# Reading the interface of a minibinder for an acyltransferase

The target is an acyltransferase from Chitinibacteraceae, possibly a single domain of the full protein. Its site is made of loops that present aromatic, aliphatic and charged side chains alongside exposed backbone.

Target sequence: MKALLSFFCTPWLGLLLDGLDRCQRGCAWLALASRIPLSSSNIILGQVELHGTREIHFGEGAYIYPGLYLETQETGHITLGDQVVISRGVHLVSHCKIEIGAGSMLGEYSSVRDANHQRDPKLSLRHAGFSKAPIIIGKEVWIGRGAIILPGVRIGDGATIAANAVVTRDVAAGATVAGVPAKPLKTAERSPS

Starting minibinder, 63 residues: SHLVLIDVVGYPNQPSREDAEEAARQFLRNAGYDPDGFLVRAVPADPAKPDEWDVEIWLEVED

Here is the predicted structure of the unmutated complex.
Amino acid sequence: MKALLSFFCTPWLGLLLDGLDRCQRGCAWLALASRIPLSSSNIILGQVELHGTREIHFGEGAYIYPGLYLETQETGHITLGDQVVISRGVHLVSHCKIEIGAGSMLGEYSSVRDANHQRDPKLSLRHAGFSKAPIIIGKEVWIGRGAIILPGVRIGDGATIAANAVVTRDVAAGATVAGVPAKPLKTAERSPS
Amino acid sequence: SHLVLIDVVGYPNQPSREDAEEAARQFLRNAGYDPDGFLVRAVPADPAKPDEWDVEIWLEVED
Repeated sequence: MKALLSFFCTPWLGLLLDGLDRCQRGCAWLALASRIPLSSSNIILGQVELHGTREIHFGEGAYIYPGLYLETQETGHITLGDQVVISRGVHLVSHCKIEIGAGSMLGEYSSVRDANHQRDPKLSLRHAGFSKAPIIIGKEVWIGRGAIILPGVRIGDGATIAANAVVTRDVAAGATVAGVPAKPLKTAERSPS
Repeated sequence: SHLVLIDVVGYPNQPSREDAEEAARQFLRNAGYDPDGFLVRAVPADPAKPDEWDVEIWLEVED
């Protein structure tokens, strides 16, 4: 019984499961593309939460892991350059402007939010509005797992944001920053021999 | 000098530690980095799933 089933059923089951996996990815792509402009070159590996005004632009060749949270409110918009990689569980929330340059990579569960709740003694938090400032992330930036980018931060091209860093100030191009608050590091010299 | 954790990347369906670490090195090469400039260390992600790995990527920095 097992040998016969293995011979005739296992190869076909593998082909079927591969086909279902491709359909699931096609469904994820179609679900997102029905709500915002999306190129066929963009790879969507799973569910994307989409909220608000949907002012979101993907460049070509983006590679998006499951669990991306996208939200745009008020005048907010999110622009992703070509070839960006967004790992599992990333949150992008814009009330004014988020730009992420081409070739940048966002590690799992990182957060880019360009606004904070305000406090008003006459209003609850949900009615007091937001303070906001644009976030501009350059090209070829590497944002490590769990990093948090605060409103108003500009990150220069080729910068590296270490895992779990909280970036409160601008980061120079090519710099590596780490910690809470994030501070520049001096990378050890590495010779090519 | 000391090591700073840059990223942790999940890799399912890797039959060995070495396969998971090579997947992370390929990620670095594809992103334009020299993998030899980093310390790459796979750790088991879930004791119940021996082919699921978390790969830590460390960078050596000056004190």

All structures and binding effects described here come from computational prediction, not laboratory measurement.

At the start, the binder's first strand makes backbone hydrogen bonds with target A163, several binder side chains gather around target W142, and the binder's tail runs along target L185 to T187. Each variant is built on the running best and compared with it. Edits always name binder residues.

## 1. L5K/D7Y/F38M

Problem: Tell me plainly whether L5K/D7Y/F38M is predicted to help or harm binding.

Solution: It harms predicted binding greatly, leaving no reliable pose. Beforehand, first-strand L5 rests against target A163, D7 hydrogen-bonds to target W142 and the R145 backbone, and loop residue F38 touches W142. A bulky tyrosine may not fit where aspartate does, but any of these edits could contribute.

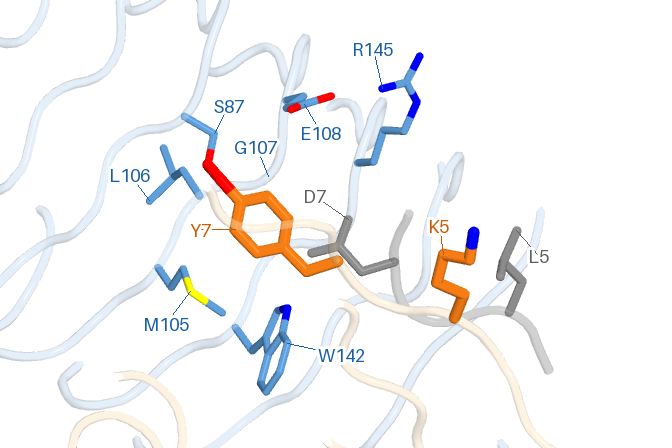
D7Y and L5K, old side chains gray and new ones orange, with target residues including M105, W142 and R145 in blue. Each close-up shows one of several predicted models, with close polar atoms joined by dashes; the text counts only contacts that most of the models share.

## 2. L5Q/D7F/E60D

Problem: What would you expect L5Q/D7F/E60D to do to binding strength, if anything?

Solution: Probably weaken it severely, since the binder cannot be placed with confidence. Third-strand E60 only grazes target T187 and A188, so suspicion falls on the first strand. Phenylalanine cannot make the side-chain hydrogen bonds of D7, and glutamine makes position 5 polar.

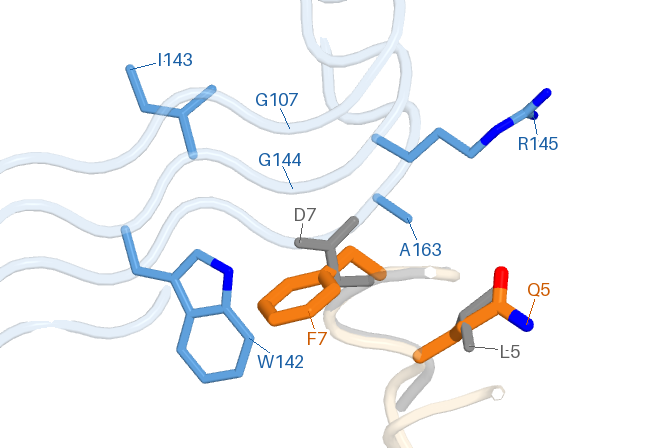
D7F and L5Q laid onto the earlier design's pose, near target W142, G144, R145 and A163.

## 3. G37Q/L59D/E62W

Problem: How does G37Q/L59D/E62W change predicted affinity?

Solution: It probably leaves it about the same. Loop residue Q37 gains a hydrogen bond to target R190, and third-strand D59 trades packing on target T187 for a salt bridge with R190. In the tail, W62 keeps the backbone bond to target K186 and leans on T187 and A188. These new contacts bring no clear benefit, and the starting design stays.

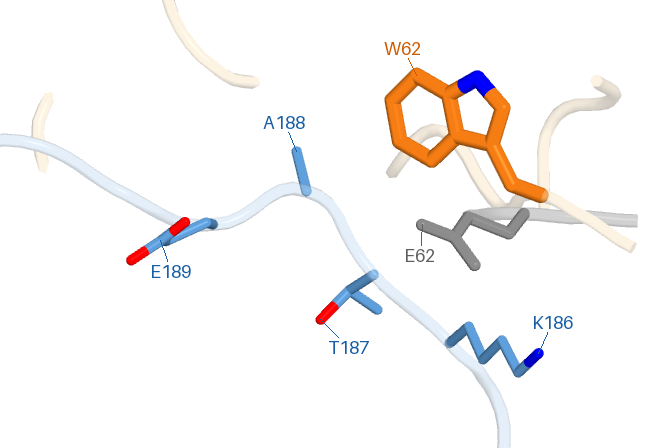
E62W beside target K186, T187, A188 and E189.

## 4. G10Y/F38Y

Problem: True or false: G10Y/F38Y strengthens predicted binding.

Solution: True, modelled binding improves. First-strand G10 hardly reaches target E108, whereas Y10 hydrogen-bonds to it through the backbone and lies against target R88. Loop residue Y38 keeps the contact with target W142. Elsewhere, binder D54 gains a salt bridge with target R145, though it also nears the like-charged E108. An aromatic ring against arginine plausibly helps, but neither edit is tested alone. Both are carried forward.

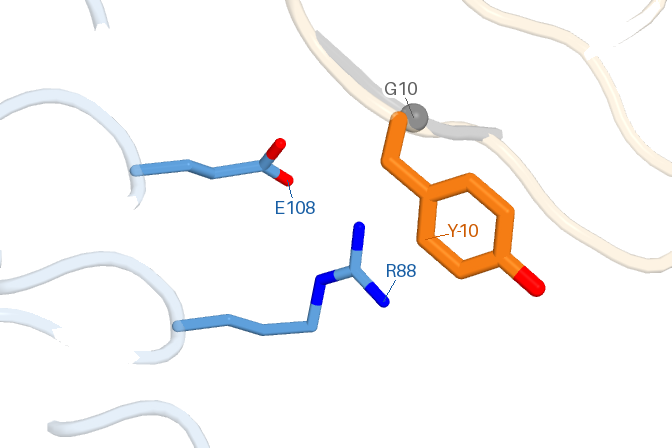
G10Y with target R88 and E108.

## 5. Y10R/F27M

Problem: Is it true, as my colleague expects, that Y10R/F27M binds more poorly than the running best?

Solution: No, predicted binding is comparable. R10 gives up the packing on target R88 and only brushes E108, while binder D54 loses both its salt bridge and its like-charge neighbour. In the helix, M27 touches target M105 as F27 does. Methionine may offset a loss at position 10, but neither edit is kept.

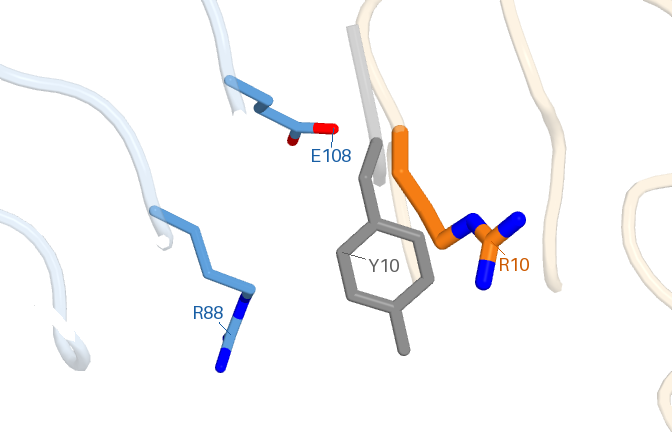
Y10R with target R88 and E108.

## 6. L5P/Y10R

Problem: Tell me plainly whether L5P/Y10R should help or harm binding.

Solution: It harms predicted binding. P5 retains a backbone hydrogen bond with target A163 but loses leucine's packing there, and binder V8 parts from target R145. R10 again forfeits the contact with target R88. Proline suits strands poorly, which may add to the cost of removing tyrosine.

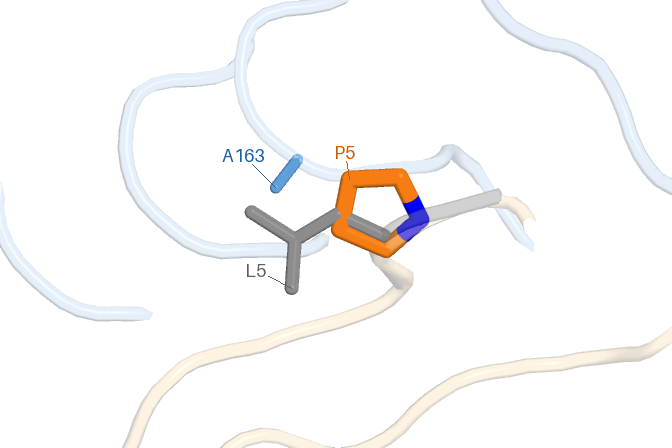
L5P beside target A163.

## 7. S1G/V9I

Problem: Kindly say what you would expect S1G/V9I to do to binding.

Solution: Probably nothing. Position 1 has no lasting target contact in either form, and first-strand position 9 only skims target E108 as valine or isoleucine. Binder I6 loses its contact with target T160 at no evident cost. The running best stands.

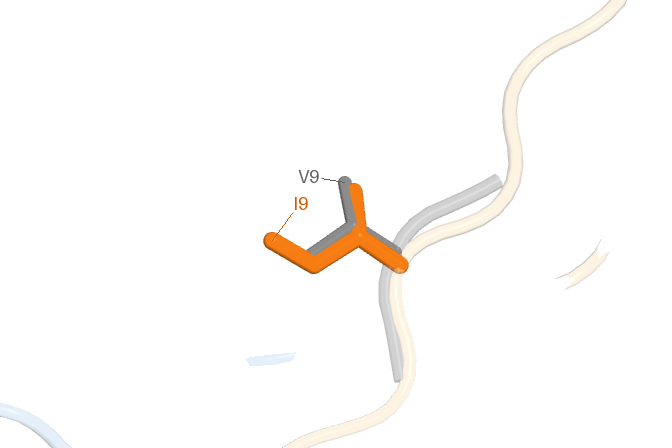
V9I, with no target residue close enough to draw.

## 8. V8D/F27Y

Problem: How does V8D/F27Y change computed affinity?

Solution: It probably lowers it. First-strand D8 lies against target R145, as valine does, but forms no salt bridge, and binder D54 loses its own bridge to that arginine. Y27 still meets target M105. The new acid may disturb the existing charge pairing, or the added hydroxyl may suit its nonpolar neighbour poorly.

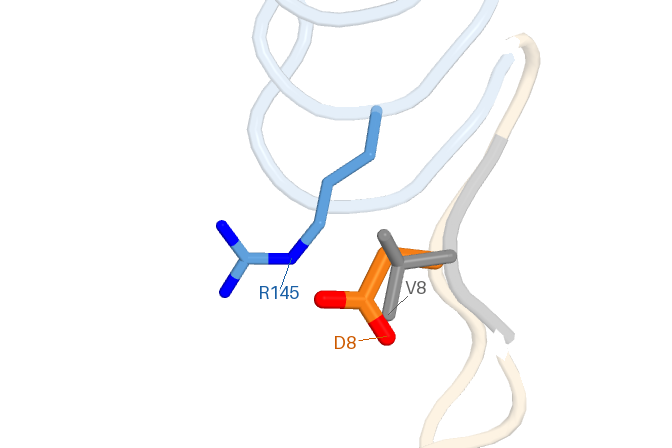
V8D beside target R145.

## 9. D7E/V9A

Problem: True or false: D7E/V9A is predicted to strengthen binding.

Solution: False; predicted binding gets far weaker, with no dependable pose. V9 has little contact with the target, making D7E the likelier cause. Glutamate keeps the charge but adds a methylene, perhaps too much length to nestle against target G144 while hydrogen-bonding to W142 and the R145 backbone.

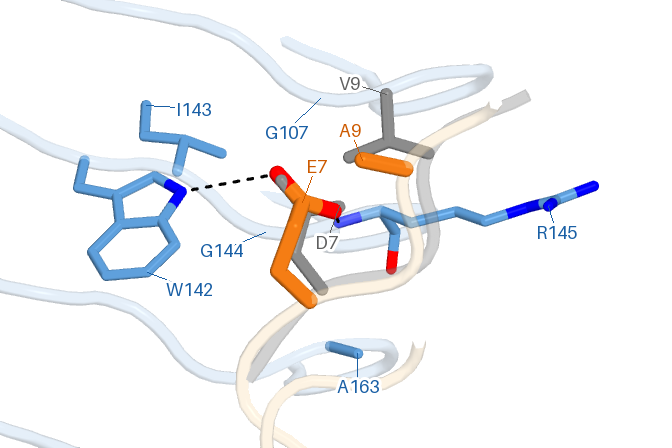
D7E and V9A, with target residues including W142, G144 and R145.

## 10. F27Y/D63P

Problem: My colleague expects F27Y/D63P to bind more poorly than the running best. Do you agree?

Solution: Yes, the prediction supports your colleague. Y27 keeps the helix in contact with target M105, while terminal P63 loses aspartate's faint touch on target K186. These small changes explain little, although a second setback involving F27Y suggests that its hydroxyl is unwelcome.

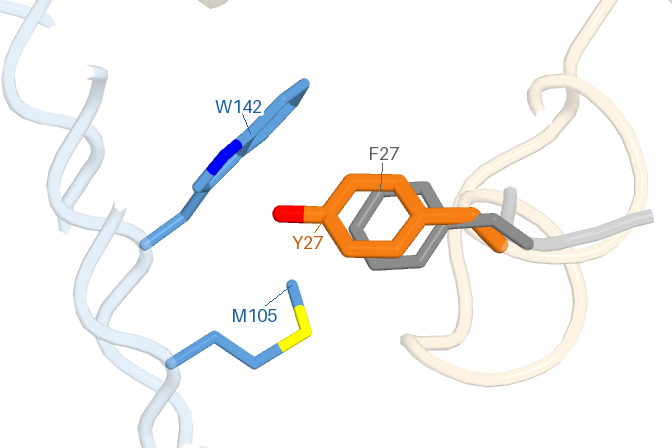
F27Y with target M105 and W142.

## 11. I6L/Y33F

Problem: Plainly, does I6L/Y33F help or harm modelled binding?

Solution: It harms it in the prediction. Like isoleucine, first-strand L6 contacts target W142, T160 and A162 and bonds to the A163 backbone. Loop residue F33 stays against W142. The unchanged contacts do not explain the decline; isoleucine's strand-favoring branched shape or tyrosine's hydroxyl may matter.

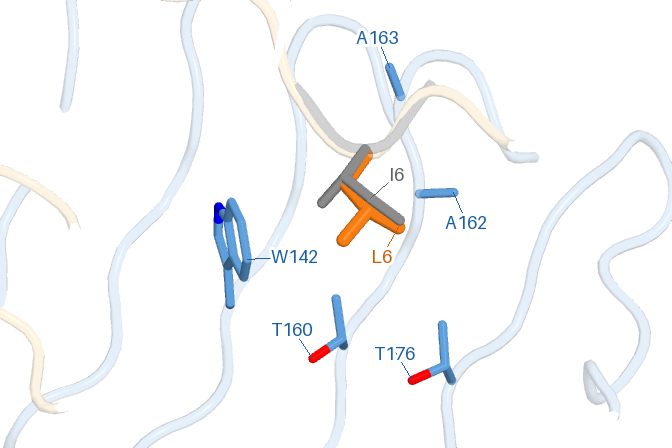
I6L among target W142, T160, A162, A163 and T176.

## 12. D7E/V8L/Y33F

Problem: What effect on binding, if any, would you expect from D7E/V8L/Y33F?

Solution: Probably a large weakening, as no convincing pose emerges. In the running best, V8 meets target R145, Y33 meets target W142, and D7 hydrogen-bonds to both. The result echoes variant 9 and again implicates glutamate's length, though the other edits may share the blame.

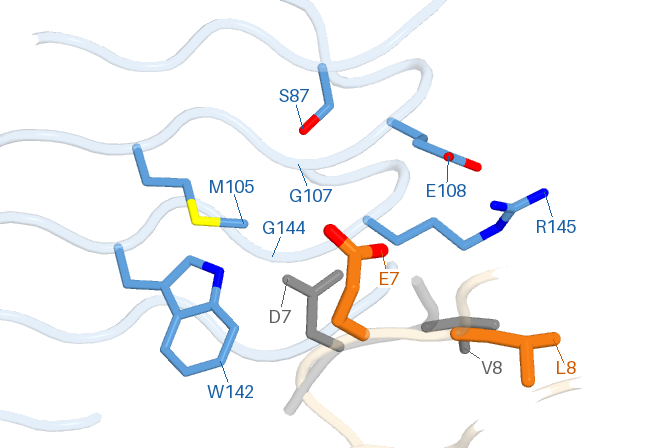
D7E and V8L, with target residues including E108, W142, G144 and R145.

## 13. N13D/F27M

Problem: How does N13D/F27M change predicted affinity?

Solution: It probably raises it, and both edits are carried forward. Loop position 13 makes no steady contact before or after, M27 preserves the packing on target M105, and binder D54 no longer sits close to the like-charged target E108. Flexible methionine may fit better than a ring, consistent with variant 5, but reduced repulsion or an indirect effect of D13 could also contribute.

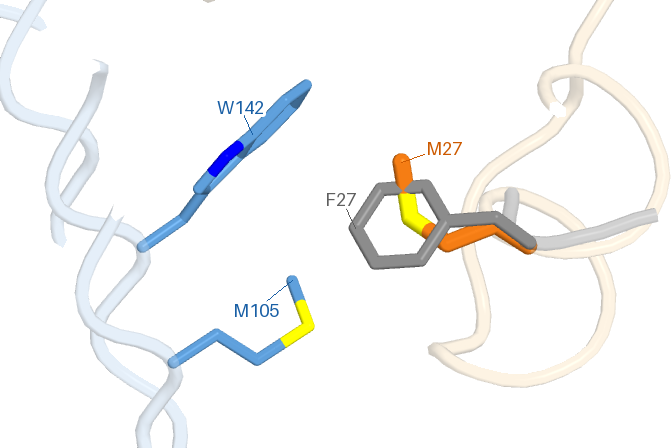
F27M with target M105 and W142.

## 14. L5F/I57V

Problem: True or false: L5F/I57V strengthens computed binding.

Solution: False; computed binding falls sharply and the binder's placement becomes uncertain. Phenylalanine may crowd target A163 where leucine fits, while shortening third-strand I57 may withdraw support from target W142. Either way, retaining D7 is not enough to secure the pose.

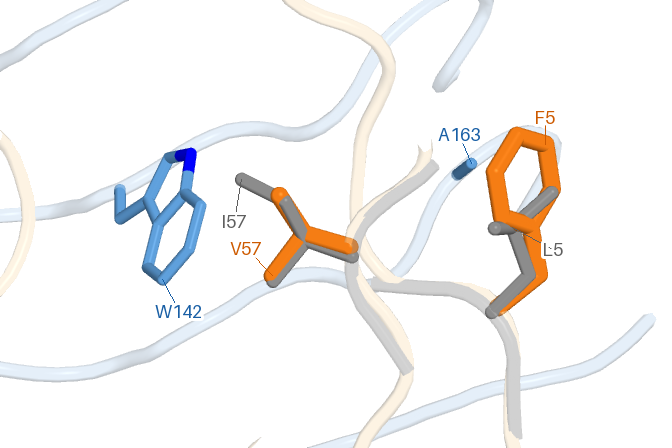
L5F and I57V with target W142 and A163.

## 15. V4L/I6V/D54L

Problem: Is my colleague justified in expecting V4L/I6V/D54L to bind more poorly than the running best?

Solution: Yes, predicted binding weakens. On the first strand, L4 reaches target A162 and A178 as well as L185, but the smaller V6 loses T160 and A162. Third-strand position 54 goes from no steady contact to grazing target R145, and binder Y10 leaves target R88. The losses seem to outweigh the added packing.

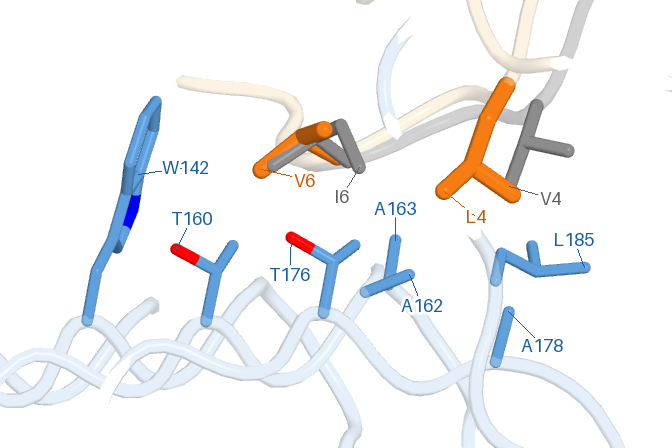
I6V and V4L, with target residues including W142, T160, A162, A178 and L185.

## 16. G37A/V43R/V55S

Problem: Tell me plainly whether G37A/V43R/V55S is predicted to help or harm binding.

Solution: It helps predicted binding, and all three edits are carried forward. Loop residue A37 loses glycine's marginal touch on target R190. Positions 43 and 55, on the second and third strands, have no lasting target contact before or after. The contacts offer no explanation, so an effect within the binder's own fold is possible.

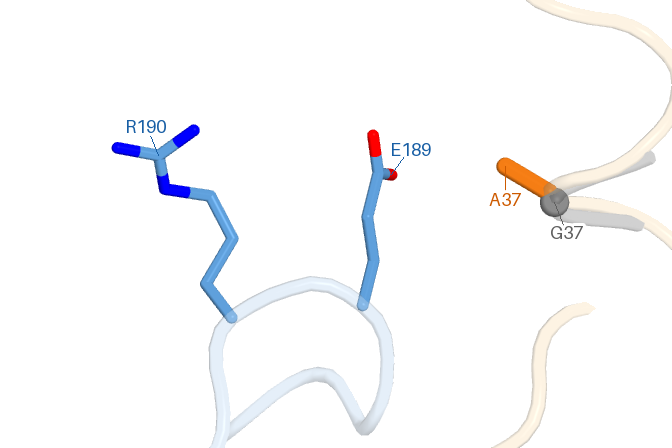
G37A near target E189 and R190.

## 17. D7L/Y38F

Problem: Kindly let me know what you would expect D7L/Y38F to do to binding.

Solution: Probably weaken it drastically, with no trustworthy pose remaining. Y38F restores a residue that packs against target W142 in the starting design, so D7L is the stronger suspect. Leucine resembles aspartate in shape, but its side chain cannot hydrogen-bond to target W142 or the R145 backbone.

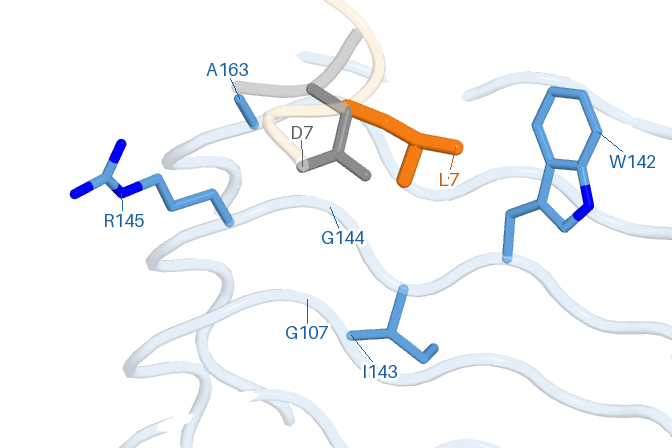
D7L, with target residues including W142, G144 and R145.

## 18. V8I/L59Y

Problem: How does V8I/L59Y change modelled affinity?

Solution: It probably lowers it. I8 keeps valine's packing on target R145 and adds a backbone hydrogen bond to it, but third-strand Y59 scarcely reaches target T187, where leucine packs. The ring may fit poorly, although variant 3 tolerates losing that packing while gaining other contacts. Neither edit is kept.

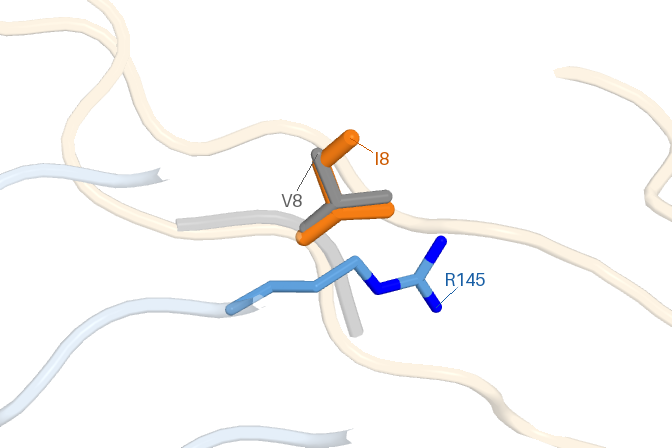
V8I beside target R145.

## The overall best

Variant 16 is the overall best, with predicted binding far better than the starting design's. It carries G10Y/N13D/F27M/G37A/F38Y/V43R/V55S, and its interface is modelled with confidence.

Final sequence: SHLVLIDVVYYPDQPSREDAEEAARQMLRNAGYDPDAYLVRARPADPAKPDEWDSEIWLEVED

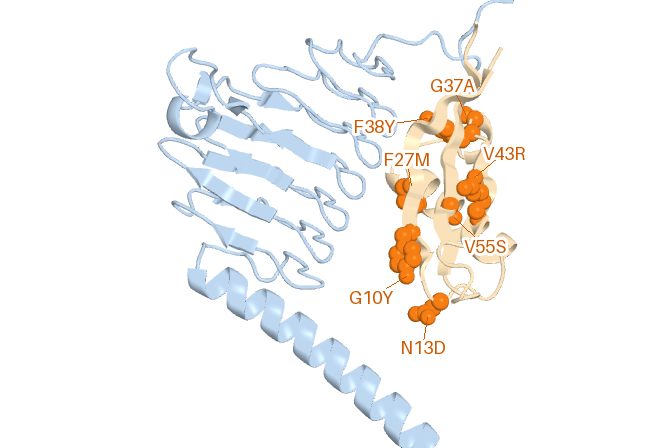
The final complex, with the target pale blue, the binder pale orange and side chains that differ from the start as orange spheres.

## What this target wants from a binder

The predictions favor a first strand that bonds to the backbone of target A163, with leucine at binder position 5 and isoleucine at 6. The clearest preference is for a short, hydrogen-bonding aspartate at 7, beside target W142, G144 and R145. Valines at 4 and 8 pack against target L185 and R145 respectively, and tyrosine at 10 extends the interface to target R88.

Around that strand, the favored design surrounds target W142 with the aliphatic and aromatic side chains of binder L28, Y33, Y38 and I57, and meets target M105 with the nonpolar M27 and A31. Binder L59 and V61 pack along target L185 to T187, while binder E60 and E62 pair through the backbone with target A188 and K186.

The predictions argue against longer, aromatic or nonpolar replacements for D7, against polar, aromatic or proline residues at 5, and against tyrosine at 27. Variants with even conservative changes at 6 or 8 also fare worse. Because every variant combines edits, these preferences remain inferences, firmest where several variants agree.